Researcher: A single tryptophan marks this site, on a helix near an exposed strand. The target is a DsrE/DsrF-like family protein from Euzebya, and the binder is a 70-residue minibinder.

Target: MIASAALVLNAGSANEQTITALGLVERLVERGVTVRVFAHDEAAVLSAGTHPVARAVEGLIRKGVLGGPLQWIVETDASVALGVDGRQATGVIEGDHAELWGVVRDADLVLSVGVGS

Starting binder: DDSIDDFLDKLFNAKIGEELTVILAGITLKISKDKDGSIHVTSDDPNSPFSFAADEDDKERLFAFLKKSN

Backbone model:
Amino acid sequence: MIASAALVLNAGSANEQTITALGLVERLVERGVTVRVFAHDEAAVLSAGTHPVARAVEGLIRKGVLGGPLQWIVETDASVALGVDGRQATGVIEGDHAELWGVVRDADLVLSVGVGS
Amino acid sequence: DDSIDDFLDKLFNAKIGEELTVILAGITLKISKDKDGSIHVTSDDPNSPFSFAADEDDKERLFAFLKKSN
């Protein structure tokens, strides 16, 4: 039984794979799965207010109940390097590589989406 | 969008020893479940943007790969 999933995102464009990743997050949450998203590298822009998908990301975070089944985590160093650390959507959590390992280790299923398969 | 639901249905309902085929975002994926209950998702497409890990060995390989992306 899959009770938890991690999605690790590394691409910053609003392409089909990113849209599919967001759809996967939504459907997993609807199925009662606890979901943690870790956005590193270019994906740190996805949740920044000027990005085309940022409203969808914010909407997903809001669908969670208080203490809800979705955490959206952005790698701090990537966010700073891309100049978006001050523009992350409300509810976005900052993390580092130790948080990434915790996210990967603790999930029943991990999906990585983006370049470098 | 139906492809996401089809993928998740197969992922959640795969039986031990079963091999299922699904298409996600135009990528053909194979879902299988080992005797110990471990789920495996694979693709023969070298351009697939999707990588999956469920057991500890796959998670360690994925994490090591992700660290090198910096």
């Amino acid at each position: 039984m899959i009770a938890s999933a991690a999605l690790v995102l590394n691409a910053g464009s609003a392409n089909e794979q990113t849209i599919t990743a967001l759809g996967l997050v939504e459907r997993l949450v609807e199925r009662g799965v606890t979901v943690r998203v870790f956005a590193h590298d270019e994906a740190a822009v996805l949740s920044a207010g000027t990005h085309p998908v940022a409203r969808a990301v914010e909407g997903l975070i809001r669908k969670g109940v208080l203490g809800g089944p979705l955490q959206w985590i952005v790698e701090t160093d990537a966010s700073v390097a891309l100049g978006v650390d001050g523009r992350q959507a409300t509810g976005v959590i900052e993390g580092d590589h130790a948080e990434l390992w915790g996210v990967v280790r603790d999930a029943d299923l991990v999906l990585s989406v983006g370049v470098g398969s | 969008d139906d492809s996401i639901d089809d993928f998740l249905d197969k992922l959640f309902n795969a039986k031990i020893g079963e091999e299922l085929t699904v298409i996600l975002a135009g990528i053909t994926l194979k879902i299988s479940k080992d005797k110990d209950g471990s789920i495996h998702v694979t693709s023969d497409d070298p351009n697939s943007p999707f990588s999956f890990a469920a057991d500890e060995d796959d998670k360690e390989r994925l994490f090591a790969f992700l660290k090198k992306s910096n």

Modeller: The structures and binding effects are all predictions and may be mistaken.

Researcher: Could L66I and K67M, in the binder's second helix, cost it some grip?

Modeller: No, the predicted grip tightens. Ile66 keeps target Val8 and trades Leu100 for His40. Lys67 has no lasting partner, whereas Met67 rests against target His97. The added nonpolar contact may help, though neither edit is isolated. This becomes the incumbent.

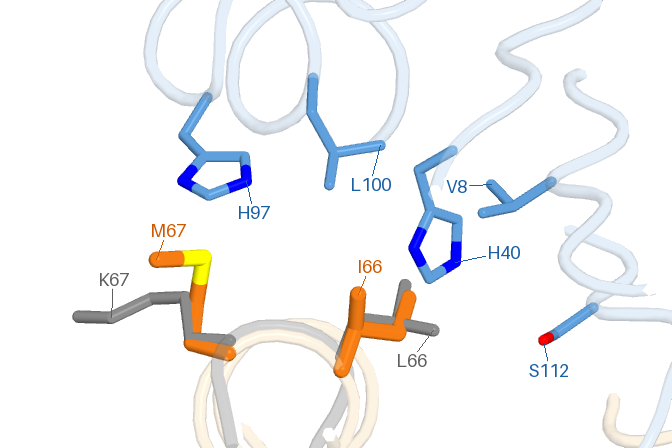
L66I and K67M near target Val8, His40, His97 and Leu100, with old side chains gray, new ones orange and target residues blue. Throughout, dashed lines are the polar contacts of just the one model drawn; the text counts only contacts that most of the models share.

Researcher: What would you expect from F50T and K59V?

Modeller: Expect much weaker binding. On the binder's pairing strand, Phe50 covers target Thr20, Leu111 and Val113; little threonine reaches only Leu111. In the second helix, valine cannot make Lys59's hydrogen bonds to the backbone of target Arg105 and Ala107. Backbone bonds to target Ser112 and Gly114 also vanish.

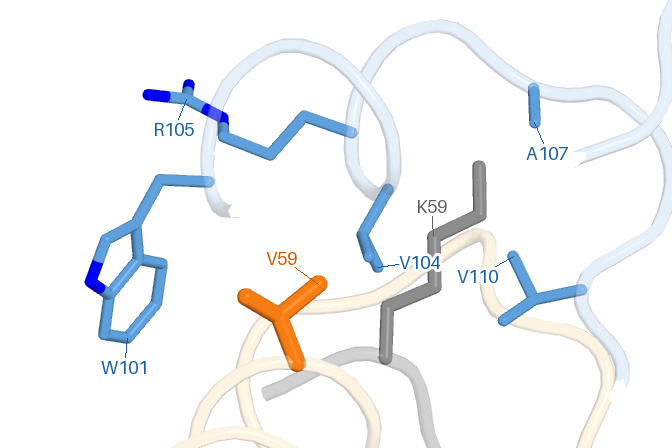
K59V with target Trp101, Val104, Arg105, Ala107 and Val110.

Researcher: Do the loop edits A25E and P49V bring stronger binding than the incumbent's?

Modeller: No, predicted binding weakens. Val49 preserves proline's contacts with target Gln17 and Gly114. Glu25 hydrogen-bonds to target Thr20 but puts negative charge beside Glu16, where alanine simply packs. Repulsion is a plausible cause.

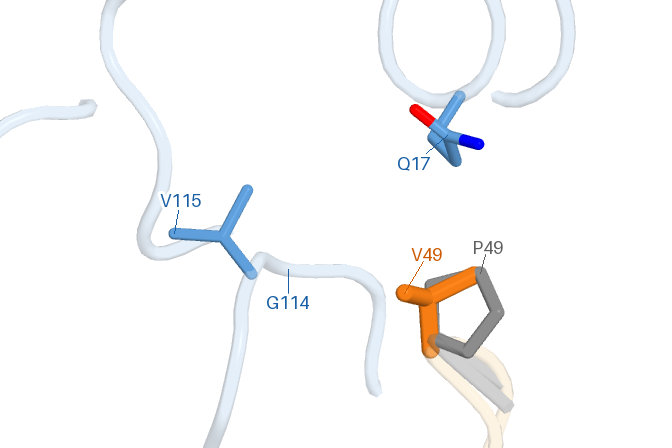
P49V with target Gln17, Gly114 and Val115.

Researcher: Might P49I, F52I, A53N and K59M loosen the hold?

Modeller: Yes, the modelled hold loosens greatly. The binder's strand slips: residue 49 bonds to target Ser112 instead of Gly114, and residue 53 to Asp108 instead of Val110. Met59 lies against target Trp101, Val104 and Arg105 but lacks lysine's hydrogen-bonding tip.

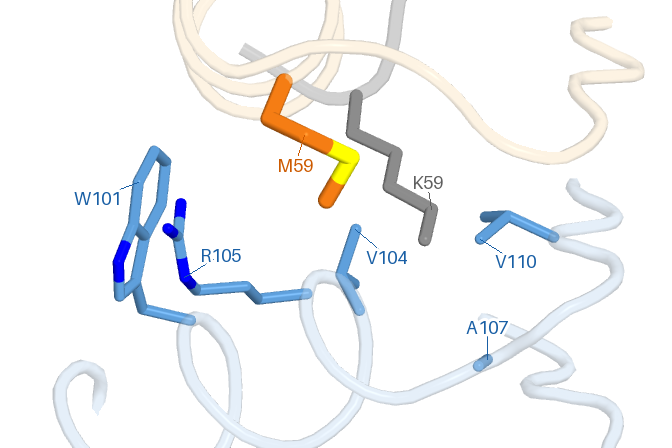
K59M with target Trp101, Val104, Arg105, Ala107 and Val110.

Researcher: What should come of P49I, A53G, F63Y and F65Y?

Modeller: Much weaker binding, probably. Binder residues 49, 51 and 53 all lose their backbone bonds to the target, and flexible glycine may destabilize that strand. Tyr63 adds a hydrogen bond to target His97's backbone, but Tyr65 loses phenylalanine's contact with target Gly116 and Ser117.

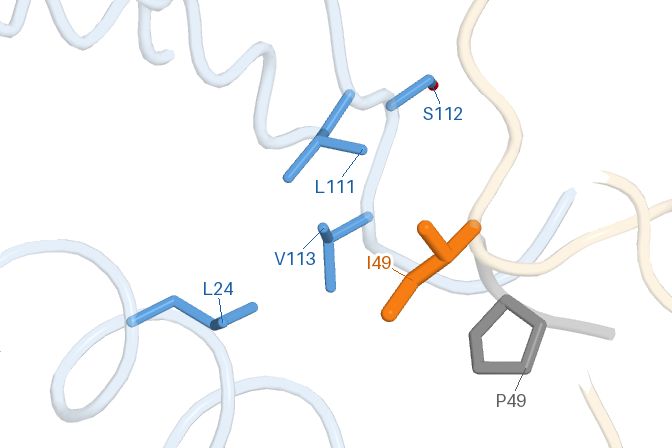
P49I with target Leu111, Ser112 and Val113, the old binder laid onto the new pose.

Researcher: Do L11V and F52I strengthen binding?

Modeller: No, predicted binding roughly matches the incumbent's. In the binder's first helix, the shorter Val11 loses target Ile2 but keeps Leu109. Ile52 holds target Leu111, as phenylalanine does, and touches Leu109. This greasy patch seems to accept either shape. The incumbent stays.

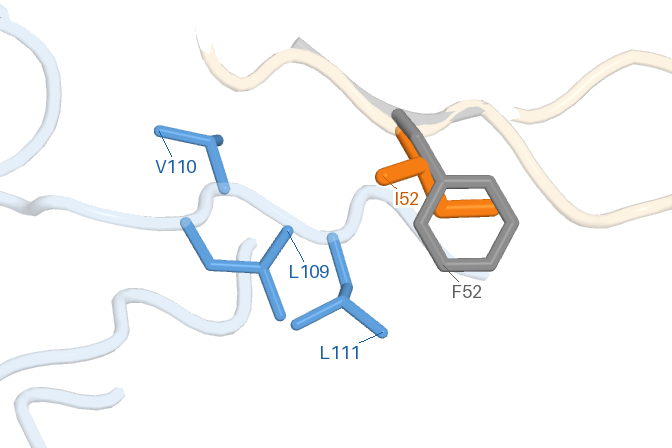
F52I with target Leu109, Val110 and Leu111.

Researcher: Could I4V and N70H, near the binder's two ends, cost any grip?

Modeller: No, the computed grip stays about the same. Val4 keeps target Leu24 and Arg27 but loses Thr20 and Gly23. Asn70 only grazes the target, while His70 hydrogen-bonds to its Glu75 and His97. The changes may cancel or both be minor; neither is kept.

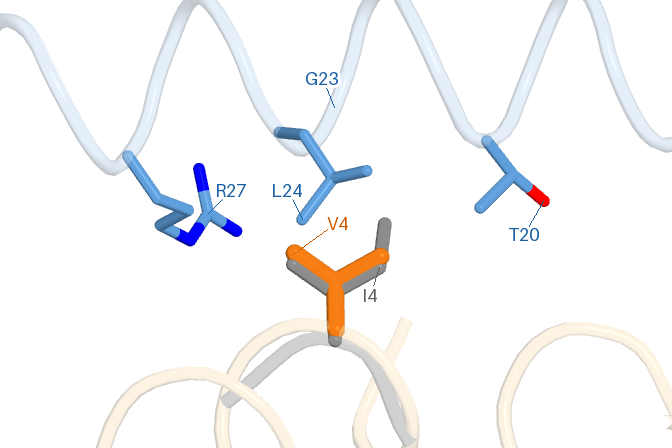
I4V with target Thr20, Gly23, Leu24 and Arg27.

Researcher: What do you expect with L11A, L24I, A25R and E56L?

Modeller: Expect a large drop in binding. Ala11 loses target Leu109 and scarcely reaches Ile2, and binder Ile24 withdraws from target Thr20. Arg25 swaps alanine's packing for a hydrogen bond to Thr20, while Leu56 gains target Trp101. Lost nonpolar packing probably outweighs those gains.

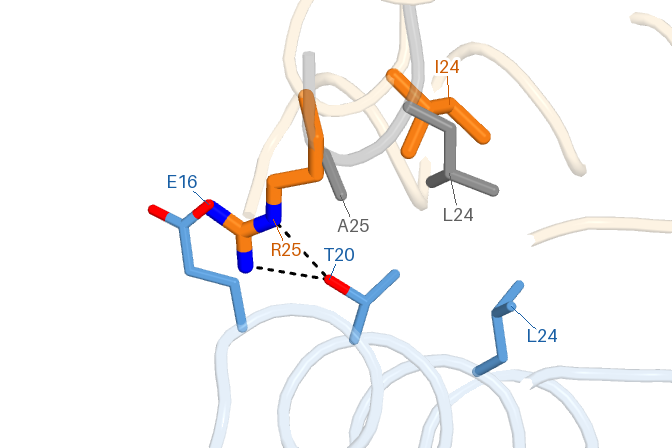
A25R and L24I with target Glu16, Thr20 and Leu24.

Researcher: Is binding stronger with I4D, S51N, K59F and N70Y?

Modeller: No, it is predicted to be far weaker, with no reliable placement of the binder. Aspartate brings charge where Ile4 meets target Leu24, and phenylalanine cannot supply Lys59's hydrogen bonds. Either could matter, but there are no dependable contacts to check.

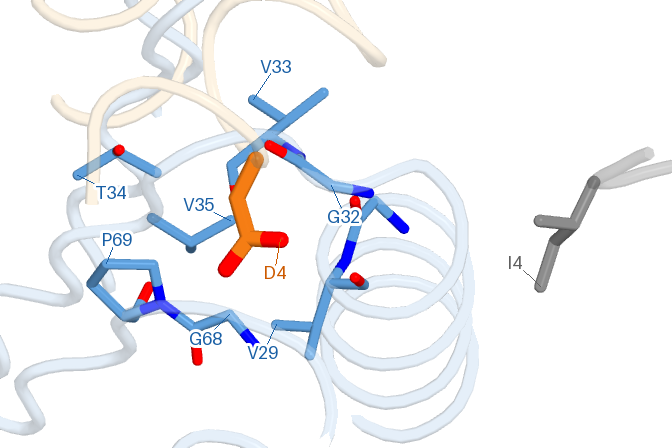
I4D with target Leu28, Val29, Gly32 and Val33, the variant laid onto the earlier design's pose.

Researcher: Could F12L, P49H, S51L and M67H cost some grip?

Modeller: Yes, the predicted grip loosens. Phe12, in the binder's first helix, spans target Ile2, Leu28, Arg31 and Val33; leucine retains only Ile2. His67 largely gives up methionine's contact with target His97. His49 and Leu51 keep their backbone bonds, so lost packing is the likelier explanation.

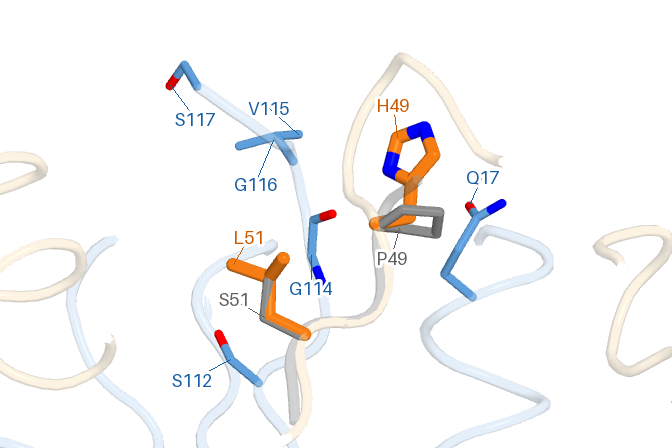
P49H and S51L with target Gln17, Ser112, Gly114 and Val115.

Researcher: What would F12Q, A53N, F63M and I66Y do?

Modeller: Likely weaken binding sharply. Gln12 replaces the ring's broad packing with a hydrogen bond to target Arg31. Asn53 keeps its backbone bond, Met63 still covers target Leu100 and Trp101, and Tyr66 adds hydrogen bonds to target Asn10 and Ser112. Those additions apparently cannot compensate, with Phe12's loss the chief suspect.

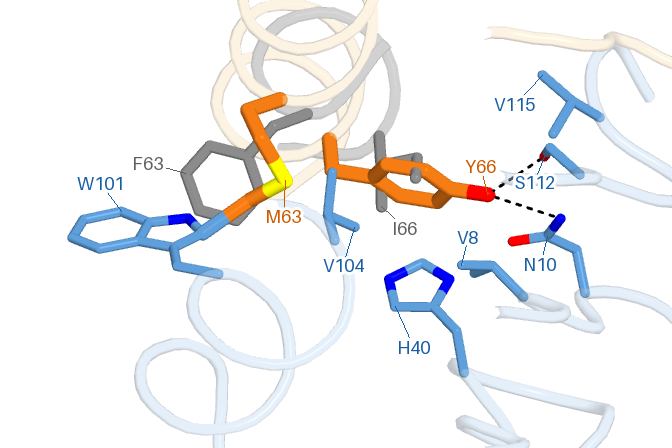
I66Y and F63M with target Val8, Asn10, His40, Trp101, Val104 and Ser112.

Researcher: Do I4M, D5M, F7L and L8E, all in the first helix, improve binding?

Modeller: No, computed binding falls steeply, and the binder's position becomes uncertain. Met5 cannot form aspartate's salt bridge with target Arg27. Glu8 puts charge where leucine nestles against target Leu24 and Leu28, which is probably costly.

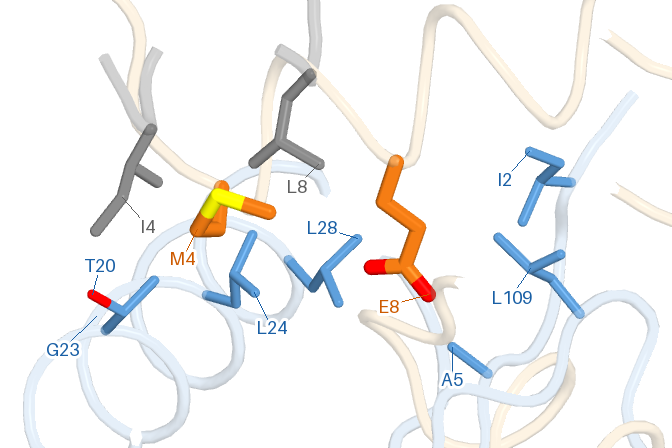
I4M and L8E with target Thr20, Gly23, Leu24 and Leu28, the variant laid onto the earlier design's pose.

Researcher: Might P49D and F63W loosen the hold?

Modeller: Yes, the modelled hold is much looser. Yet Asp49 retains target Gln17 and the Gly114 backbone bond, and Trp63 keeps target Leu100 and Trp101 while adding His97. Binder Leu11 loses target Leu109, but the contacts hardly explain so large a drop.

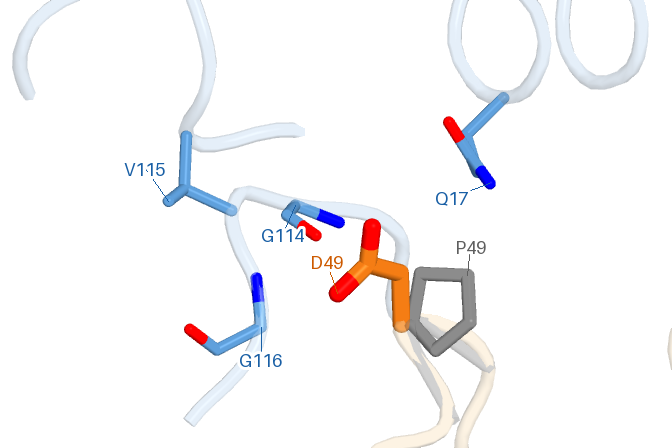
P49D with target Gln17, Gly114, Val115 and Gly116.

Researcher: What would you expect from F50M, S51Q, E56P and R61E?

Modeller: Expect stronger binding. Met50, still long and nonpolar, keeps target Leu111 and exchanges Thr20 and Val113 for Gln17. Gln51 preserves the backbone bond to target Ser112. Pro56 and Glu61, in the second helix, have no lasting target partners. Binder Ala25, Lys59 and Phe65 gain target Gln17, Arg105 and Val115 respectively, suggesting a better overall fit. No single edit can be credited, and all four enter the incumbent.

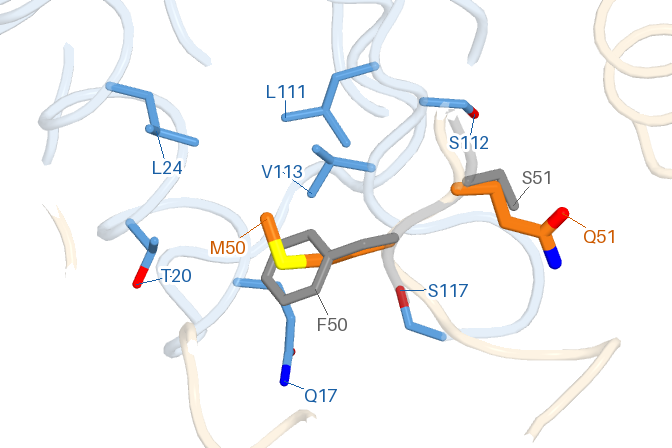
F50M and S51Q with target Gln17, Thr20, Leu111, Ser112 and Val113.

Researcher: Do D5L, L8A, P49K and F52N bring stronger binding?

Modeller: No, predicted binding is far weaker, with no trustworthy pose. The edits remove Asp5's charge partner for target Arg27, Leu8's bulk against the target helix and Phe52's cover for target Leu109 and Leu111. Disturbing helix and strand together may be too much.

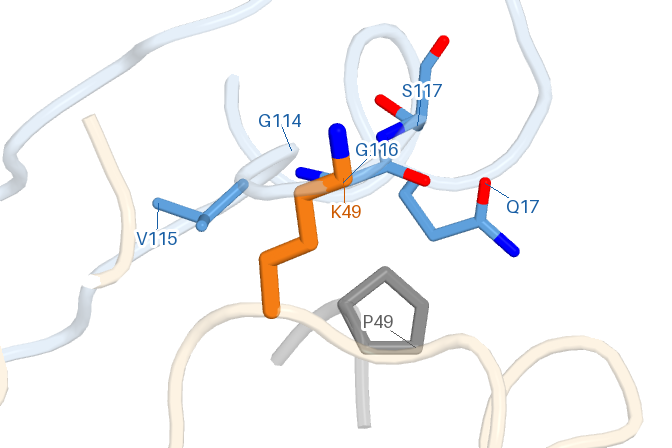
P49K with target Gln17, Gly114 and Val115, the variant laid onto the earlier design's pose.

Researcher: Could F12V and A53V cost some grip?

Modeller: Yes, a great deal of predicted grip. Val53 keeps the backbone bond to target Val110, but Val12 merely brushes target Arg31, abandoning Ile2, Leu28 and Val33. Valine seems too short for that hollow.

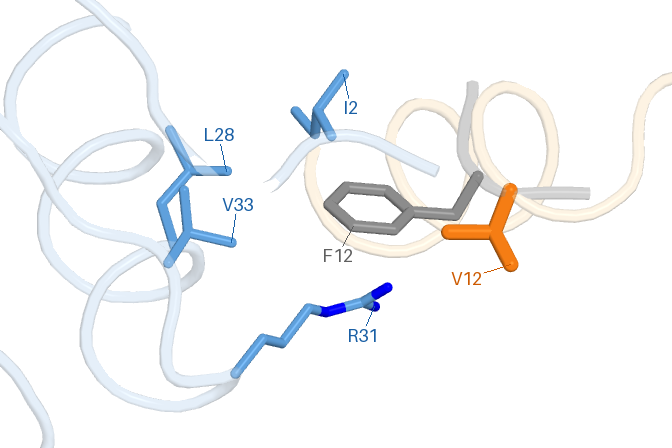
F12V with target Ile2, Leu28, Arg31 and Val33.

Researcher: Which design comes out best?

Modeller: The one carrying L66I, K67M, F50M, S51Q, E56P and R61E. It is predicted to bind far better than the start, with a confidently modelled interface.

Final binder: DDSIDDFLDKLFNAKIGEELTVILAGITLKISKDKDGSIHVTSDDPNSPMQFAADPDDKEELFAFIMKSN

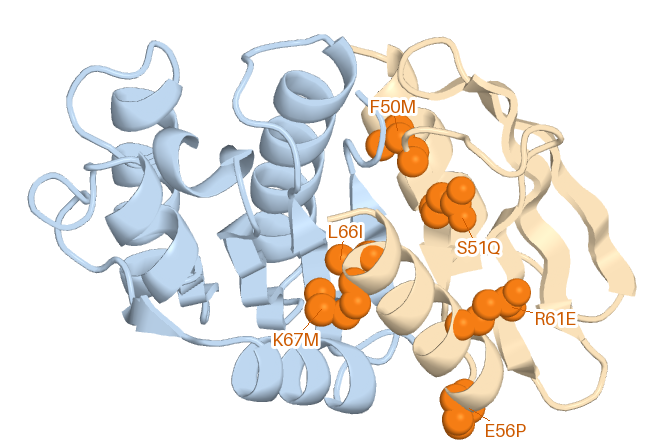
The final complex, with the target pale blue, the binder pale orange and side chains that differ from the start as orange spheres.

Researcher: So what does this target want from a binder?

Modeller: The predictions favor three features, inferred from edits that always come in groups. One is a helix with nonpolar residues at 4, 7, 8 and 11 and phenylalanine at 12, covering target Ile2, Leu24, Leu28 and Val33, while Asp5 and Asp9 pair with target Arg27 and Arg31.

Another is a strand whose backbone at 49, 51 and 53 bonds to target Gly114, Ser112 and Val110. Proline at 49 and sizeable nonpolar side chains at 50 and 52 suit it, while the side chain at 51 can vary.

The third is a helix with Lys59 bonding to the target backbone, Phe63 against target Leu100 and Trp101, Ile66 against target Val8 and Met67 against target His97.

The predictions argue against shrinking binder Phe12, placing charge at 4 or 8, replacing Lys59 with a nonpolar residue, putting an acid beside target Glu16, or disturbing the strand pairing.